Student: The target is a cytoplasmic protein from Gammaproteobacteria: MNRFFNELIDTHVKIEDWIGQGKGDLEALLSRFDRNFTMISINGHKLDYLTLEAFFQNNCGTKDGIKIVMDKMEILAEWSQGALVSYVERQILPHNIETLRHSTVLLTLEGDEVLWRHLHETPASE

The starting nanobody, numbered sequentially along its chain, is: QVQLVESGGGLVQTGGSLRLSCAASGRTFDVSGMGWFRQAPGKEREFVSSINWGGDKTFYANSVKGRFTISRDNAKNTVYLQMNSLKAEDTAVYYCAAIVEIDSTGPFGSVELYWGQGTQVTVSS

Computed backbone of the complex, before any changes:
């Protein structure tokens, strides 16, 4: 399995555990993100490391029953110190609420660690 | 928009105590939590403590656990940070932040942080 695909899967499993069941270690989860991390959410809002940290603190176990399904992971570009990866993410919540998004993530390498540097999400049809 | 006013900063000796307060006003119905951050000269702003509305969960940076306590006045949009056993390392500008959830669906929901003006805490030896 590609190391970048493994990072995407592993991080989403940990996020699901945290926001869904309130399980896991927040410090370890946050350590996967570069201190200069930024993202554009599906609603077009900008987040950085501080707002991401606040989001996870505010959402420990608040989304009981959430399922996160990853699909169609593809390396768009790869170089010696990072990769640009696209994927599709389906989120399933109780009461038949689902969202689907296209995501593009910039992942960088720091030694043996894969860090999330920038994430851009857009809503997907269907 | 939400507006935040901090108070309670000042000069205190090592081992002393201070109580910071932060009152939220204006558009407060979107606020889902509040917290305290601090910034020492030449350093990046860092998390200190937070409390969310939806479960009374509190979080603390490891450097302040056991010494600082965050609390909320349920009748007001006001949070407090009780700071005990203060150390020189606690010297910083302390910022109150309001956490506004814009979209809470999915693993990377959207929040915004709204900041107060900051209040100086100086701990002298």
């Amino acid at each position: 399995m590609n190391r970048f695909f493994n990072e995407l899967i592993d991080t989403h499993v940990k996020i699901e555990d945290w926001i869904g069941q309130g399980k896991g270690d927040l410090e370890a989860l946050l350590s996967r993100f570069d201190r200069n991390f930024t993202m554009i959410s599906i609603n077009g809002h900008k987040l950085d490391y501080l707002t991401l940290e606040a989001f996870f603190q505010n959402n420990c176990g608040t989304k009981d029953g959430i399922k996160i399904v990853m699909d169609k992971m593809e390396i768009l570009a790869e170089w010696s110190q990072g990769a640009l990866v696209s994927y599709v993410e389906r989120q399933i919540l109780p009461h038949n609420i689902e969202t689907l998004r296209h995501s593009t993530v910039l992942l960088t390498l720091e030694g043996d660690e894969v860090l999330w540097r920038h994430l851009h999400e857009t809503p997907a049809s269907e | 928009q939400v507006q935040l006013v901090e108070s309670g900063g000042g000069l205190v000796q090592t081992g002393g105590s201070l109580r910071l307060s932060c009152a939220a006003s204006g558009r407060t119905f979107d606020v889902s939590g509040m917290g305290w951050f601090r910034q020492a000269p030449g350093k990046e702003r860092e998390f200190v403590s937070s409390i969310n509305w939806g479960g009374d969960k509190t979080f603390y940076a490891n450097s302040v656990k056991g010494r600082f306590t965050i609390s909320r006045d349920n009748a007001k949009n006001t949070v407090y940070l009780q700071m005990n056993s203060l150390k020189a390392e606690d010297t910083a500008v302390y910022y109150c932040a309001a956490i506004v959830e814009i979209d809470s669906t999915g693993p990377f929901g959207s929040v915004e942080l709204y900041w107060g003006q900051g209040t100086q805490v100086t701990v002298s030896s």

Tutor: Every structure and binding outcome here comes from computed predictions, not measurements.

Student: Would Asn52→Leu + Ile102→Thr hurt the nanobody's grip?

Tutor: Yes, it is predicted to weaken binding. In the starting design, Asn52 in CDR2 rests against the target's Asn58, and Ile102 in CDR3 against its His45. The variant has no reliable pose, and the two replacements cannot be judged separately.

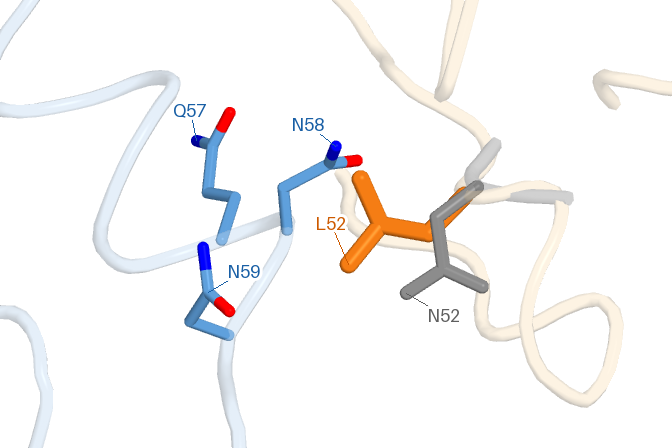
Asn52→Leu, overlaid on the earlier pose near target Gln57, Asn58 and Asn59, with the old side chain gray, the new one orange and target residues blue. Dashes in these pictures mark polar contacts in a single prediction; the discussion ignores those that don't recur across predictions.

Student: If the current lead acquires Ser110→Arg, which way does binding move?

Tutor: Downward, the prediction says. This CDR3 serine hydrogen-bonds to the target's Ser41 and lies against its His45. Arginine may be too long for that spot, though no dependable pose emerges to show it.

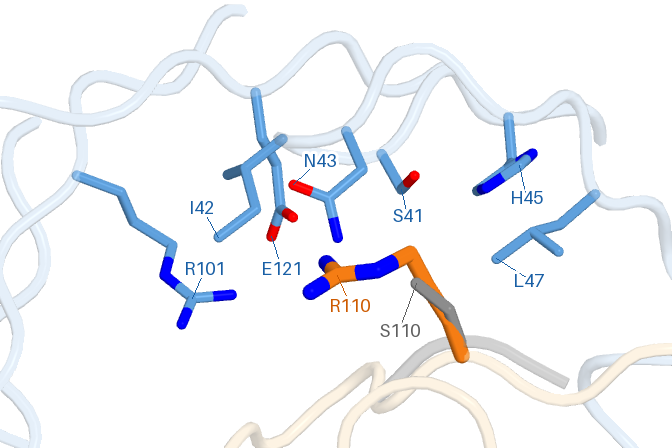
Ser110→Arg with target residues including Ser41, Asn43 and His45.

Student: Good or bad for binding: Asp103→Trp?

Tutor: Bad, as modelled. Asp103 in CDR3 hydrogen-bonds to the target's Asn43. The variant's placement is uncertain, but a bulky indole is probably a poor substitute for a small hydrogen-bond acceptor.

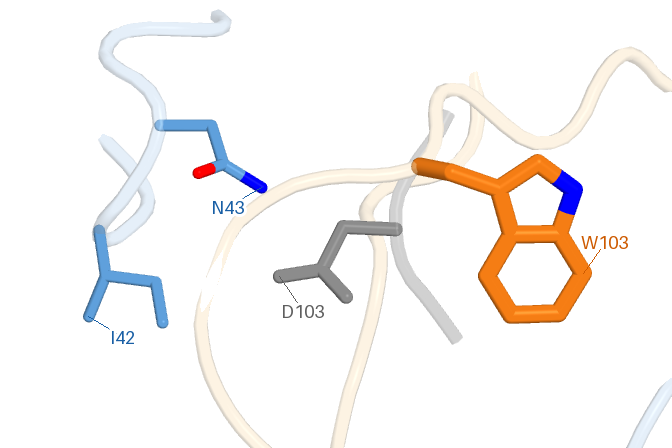
Asp103→Trp, overlaid on the earlier pose beside target Ile42 and Asn43.

Student: Would Asp103→Leu + Gly106→Ser loosen the hold?

Tutor: Yes, weaker binding is expected. Leucine's side chain cannot hydrogen-bond to the target's Asn43, while Gly106, also in CDR3, only grazes target residues such as Gln91 and Arg101. With no trustworthy pose, serine's part is unclear.

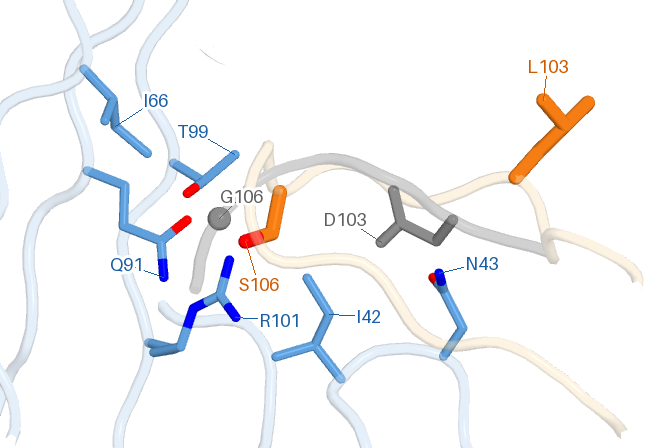
Asp103→Leu + Gly106→Ser, overlaid on the earlier pose near target Ile42, Asn43, Gln91 and Arg101.

Student: Where does binding go with Asp103→Leu alone?

Tutor: Most likely down, again without a settled pose. Leucine is much closer to aspartate in size than tryptophan is, so both results suggest a need for polarity opposite the target's Asn43.

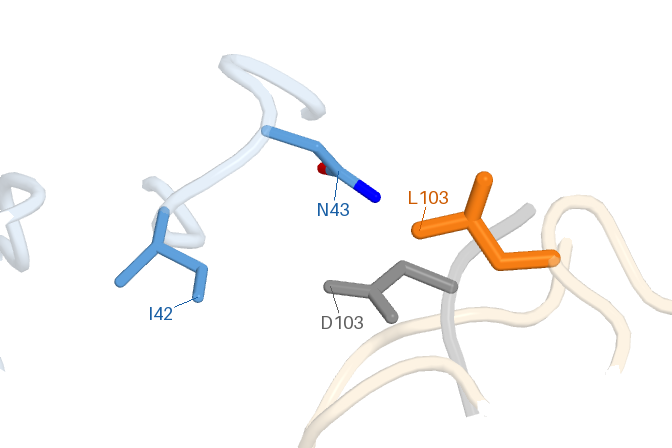
Asp103→Leu beside target Ile42 and Asn43.

Student: Is Ser32→Asp + Glu101→Ser good or bad?

Tutor: Bad, by prediction. Ser32 in CDR1 hydrogen-bonds to the target's Asn58, and Glu101 in CDR3 to its Asn59. Aspartate lacks serine's hydroxyl donor, and serine lacks glutamate's reach. Either could matter, and the variant cannot be placed with confidence.

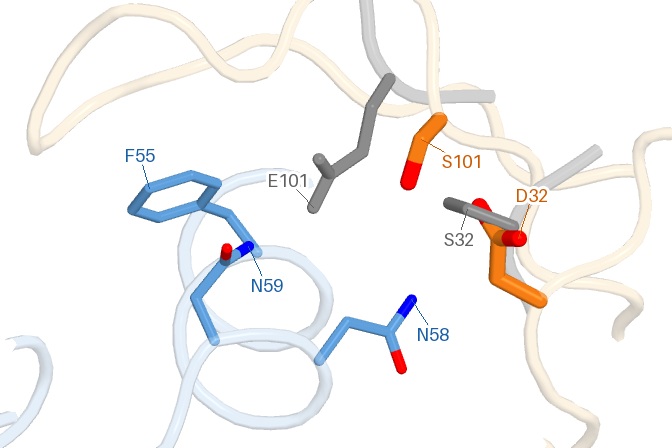
Ser32→Asp + Glu101→Ser near target Phe55, Asn58 and Asn59.

Student: Would Pro107→Ile hurt the grip?

Tutor: No, it is predicted to improve it, and this becomes the current lead. Proline in CDR3 sits against the target's Ile68, Glu89 and Gln91, whereas isoleucine only brushes Phe55, Gln91 and Arg101. The binder's Phe108 trades target Phe33 and Trp116 for Phe55 and Phe56, and its Glu101 loses the bond to Asn59. Isoleucine's own contacts don't explain the gain; removing proline's ring may let the loop settle differently.

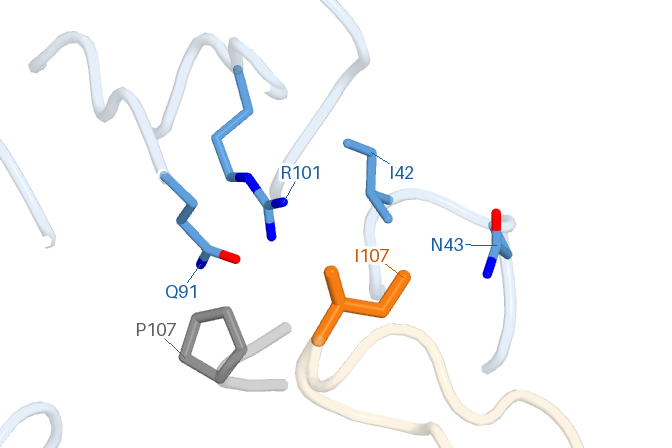
Pro107→Ile, with the old binder overlaid on the new pose, near target Ile42, Asn43, Gln91 and Arg101.

Student: Suppose the current lead takes Ser104→Gly + Ser110→Tyr. Which direction?

Tutor: Sharply downward in the prediction, with no reliable pose. The binder's Ser104 has a backbone hydrogen bond to target Lys63, and Ser110 now touches target Phe55. Glycine may slacken CDR3, and tyrosine, like arginine earlier, may crowd position 110, but this round cannot separate them.

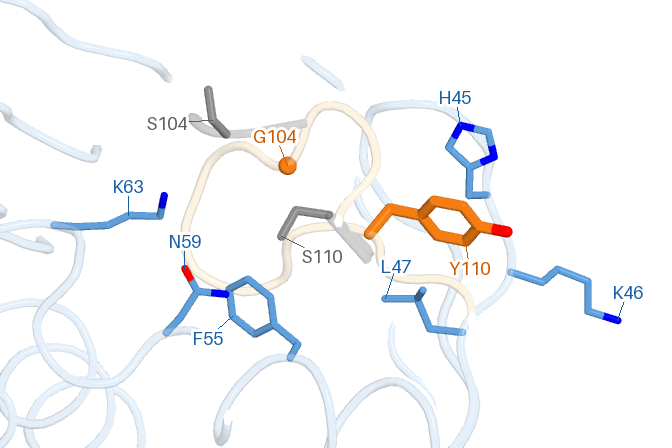
Ser104→Gly + Ser110→Tyr near target residues including His45, Phe55 and Lys63.

Student: Good or bad: Thr105→Arg + Glu112→Asp?

Tutor: Good, as computed, and both CDR3 replacements carry forward. Thr105 only skims the target's Lys63 and Leu93, while arginine lies against its Ile42, plausibly using its long hydrocarbon stem. Glu112 has no consistent contact, and aspartate just grazes target Lys46 and Thr51. The binder's Asp103 loses its bond to Asn43, so that bond is apparently dispensable here. Neither replacement earns the credit alone.

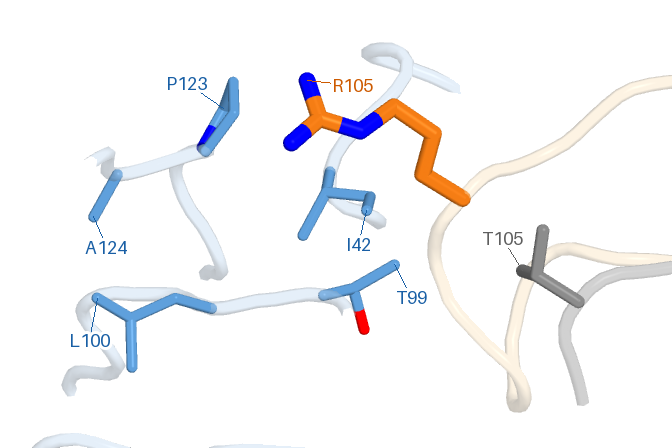
Thr105→Arg, with the old binder overlaid on the new pose, near target residues including Ile42 and Thr99.

Student: Would Gly106→Thr weaken binding?

Tutor: No, a large improvement is predicted, giving a new current lead. Glycine hardly reaches the target's Ile42 and Arg101, but threonine nestles against Ile42. The binder's Asp103 regains its bond to Asn43, Ile107 meets target Lys63, and Asp112 hydrogen-bonds to target His45, although Phe108 and Val111 lose contact with target Leu119 and Asn58, respectively. A branched side chain probably fills a gap and steadies the loop. Serine appears here only alongside the unfavorable Asp103→Leu, so it offers no fair comparison.

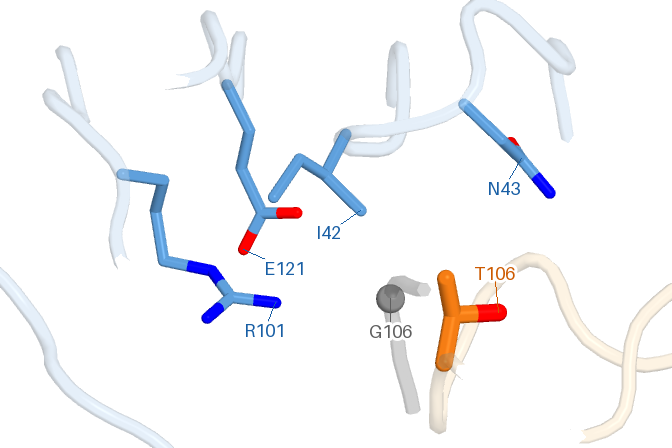
Gly106→Thr near target Ile42, Asn43, Arg101 and Glu121.

Student: Which way does binding move with Ser50→Leu + Asp112→Arg?

Tutor: Upward, most likely, and both join the current lead. In CDR2, serine's hydrogen bond to target Gln57 gives way to leucine resting on Asn58. The binder's Ser32 and Asn52 gain hydrogen bonds with Asn58, and framework Glu44 meets target Arg35, while a few contacts go, including Ile102's with target His45. Arg112 touches and hydrogen-bonds to His45 just as aspartate does, so the sign of the charge seems not to govern that contact. The gain belongs to the pair.

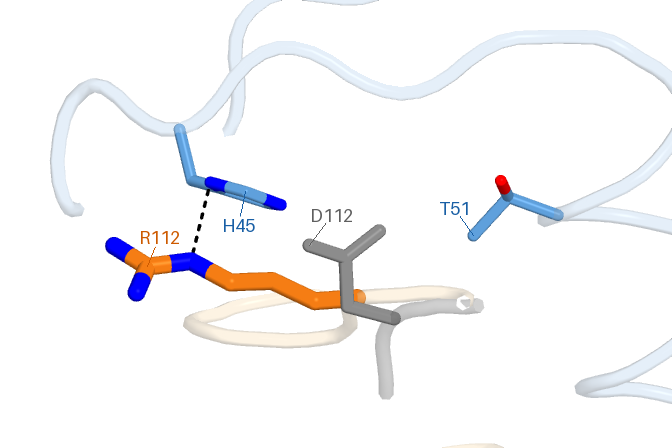
Asp112→Arg beside target His45 and Thr51.

Student: Is Gly109→Asn good or bad for binding?

Tutor: Bad, according to the model. The backbones of Gly109 and Phe108 in CDR3 both hydrogen-bond to the target's Ser41. With asparagine, both bonds disappear, and the new residue only skims Ser41 and Asn43. Glycine probably permits a close approach or backbone shape that asparagine disturbs.

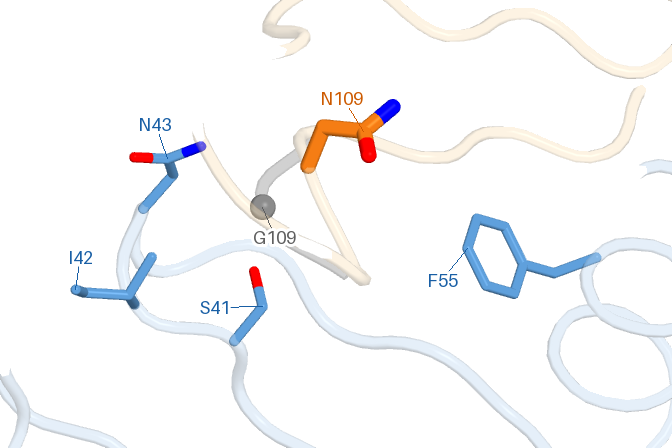
Gly109→Asn near target Ser41, Ile42, Asn43 and Phe55.

Student: Would Ile99→Phe + Val111→Ala hurt the hold on the target?

Tutor: Yes, the prediction is weaker binding. In CDR3, phenylalanine touches the same target residues as isoleucine: Ala54, Phe55 and Asn58. Alanine keeps valine's backbone bond to target His45 but no longer reaches Phe55. The binder's Ser32 also loses its bonds to Asn58. Lost packing at 111 or extra bulk at 99 could be responsible.

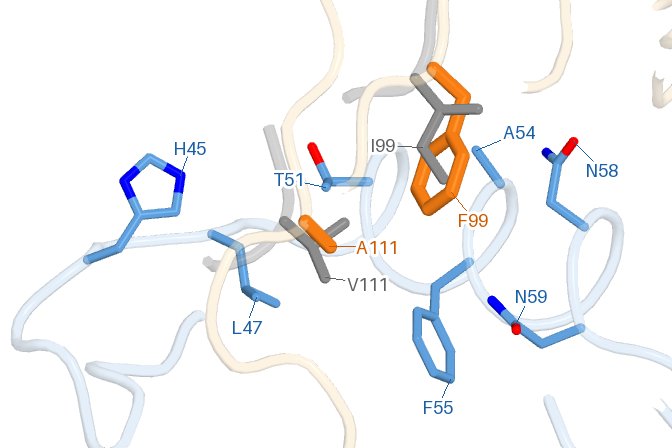
Ile99→Phe + Val111→Ala near target residues including His45, Ala54, Phe55 and Asn58.

Student: And if the current lead acquires Gly33→Leu?

Tutor: Predicted binding falls steeply. This CDR1 glycine only grazes the target's Asn58, whereas leucine presses on Gln57 and Asn58. The binder's Leu50 shifts from Asn58 to Gln57, Ser32 loses its backbone bond to Asn58, and Glu44 loses its salt bridge with target Arg35. Despite some new contacts, leucine seems to wedge into space its neighbors need.

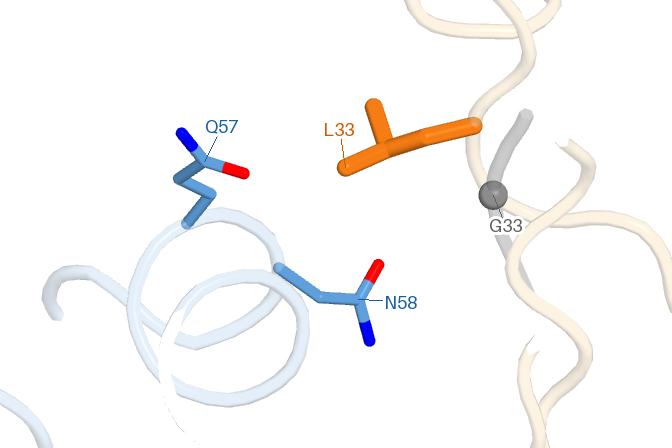
Gly33→Leu beside target Gln57 and Asn58.

Student: Good or bad: Val111→Ile + Leu113→Phe?

Tutor: Very bad, as modelled. Isoleucine still touches the target's Phe55 but loses the backbone bond to His45. Phenylalanine, near the end of CDR3, keeps leucine's contacts with target Thr51 and Ala54 but not Leu50. The binder's Ser32 backbone bond and Glu44 salt bridge also go. The added bulk may disturb a snug fit, though neither replacement is isolated.

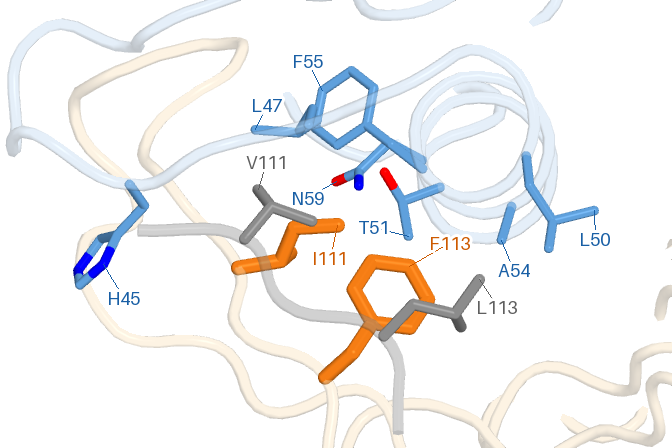
Val111→Ile + Leu113→Phe near target residues including His45, Leu50, Thr51, Ala54 and Phe55.

Student: Would Ile99→Asn hurt the grip?

Tutor: Yes, it is predicted to weaken it greatly. Isoleucine covers the target's Ala54, Phe55 and Asn58, while asparagine keeps only Asn58. The binder's Ser32 also loses its bonds to Asn58. A polar amide probably suits that nonpolar patch of helix poorly.

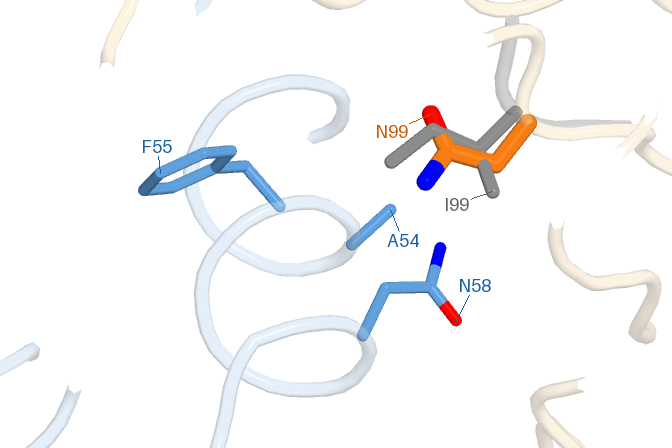
Ile99→Asn beside target Ala54, Phe55 and Asn58.

Student: Which design comes out best overall?

Tutor: The one carrying Ser50→Leu + Thr105→Arg + Gly106→Thr + Pro107→Ile + Glu112→Arg, with position 112 passing through aspartate. It has a confidently modelled interface and is predicted to bind far better than the start: QVQLVESGGGLVQTGGSLRLSCAASGRTFDVSGMGWFRQAPGKEREFVSLINWGGDKTFYANSVKGRFTISRDNAKNTVYLQMNSLKAEDTAVYYCAAIVEIDSRTIFGSVRLYWGQGTQVTVSS

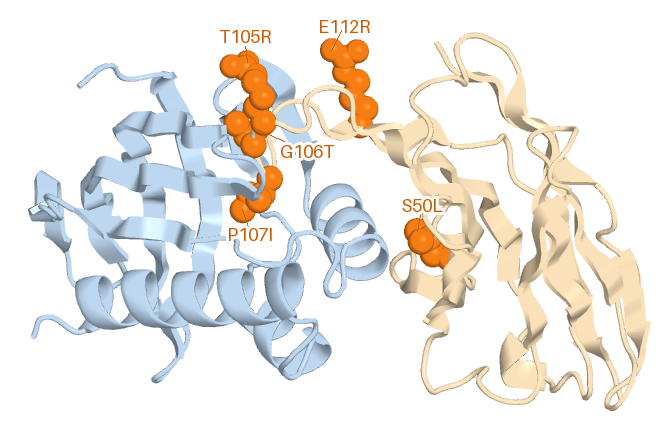
The whole final complex, with the target pale blue, the binder pale orange and side chains that differ from the start as orange spheres.

Student: So what does this target want from a binder?

Tutor: The predictions favor a largely nonpolar CDR3 core around the target's Phe55, which the binder's Ile99, Ile107, Phe108 and Val111 all touch. Ile107 also reaches target Ile19, Ile66 and Ile68, and Phe108 reaches Met39, Leu47, Leu52 and Phe56. The binder's Thr106 supplies a compact, branched side chain against target Ile42, while Leu113 and framework Phe37, Arg45 and Trp115 surround the target's Leu50.

Around that core, they favor polar partners: Ser32 and Asn52 for target Asn58, Glu101 for Asn58 and Asn59, Asp103 and Ser110 for Asn43, Arg112 for His45, and Glu44 for Arg35. Glycine suits the binder's positions 33 and 109, the latter allowing backbone bonds to target Ser41.

They disfavor a polar amide at binder position 99, hydrophobic replacements at 103, and added bulk at 33, 109 or 110. Resizing 99, 111 or 113 also looks risky, though that evidence comes only from paired replacements.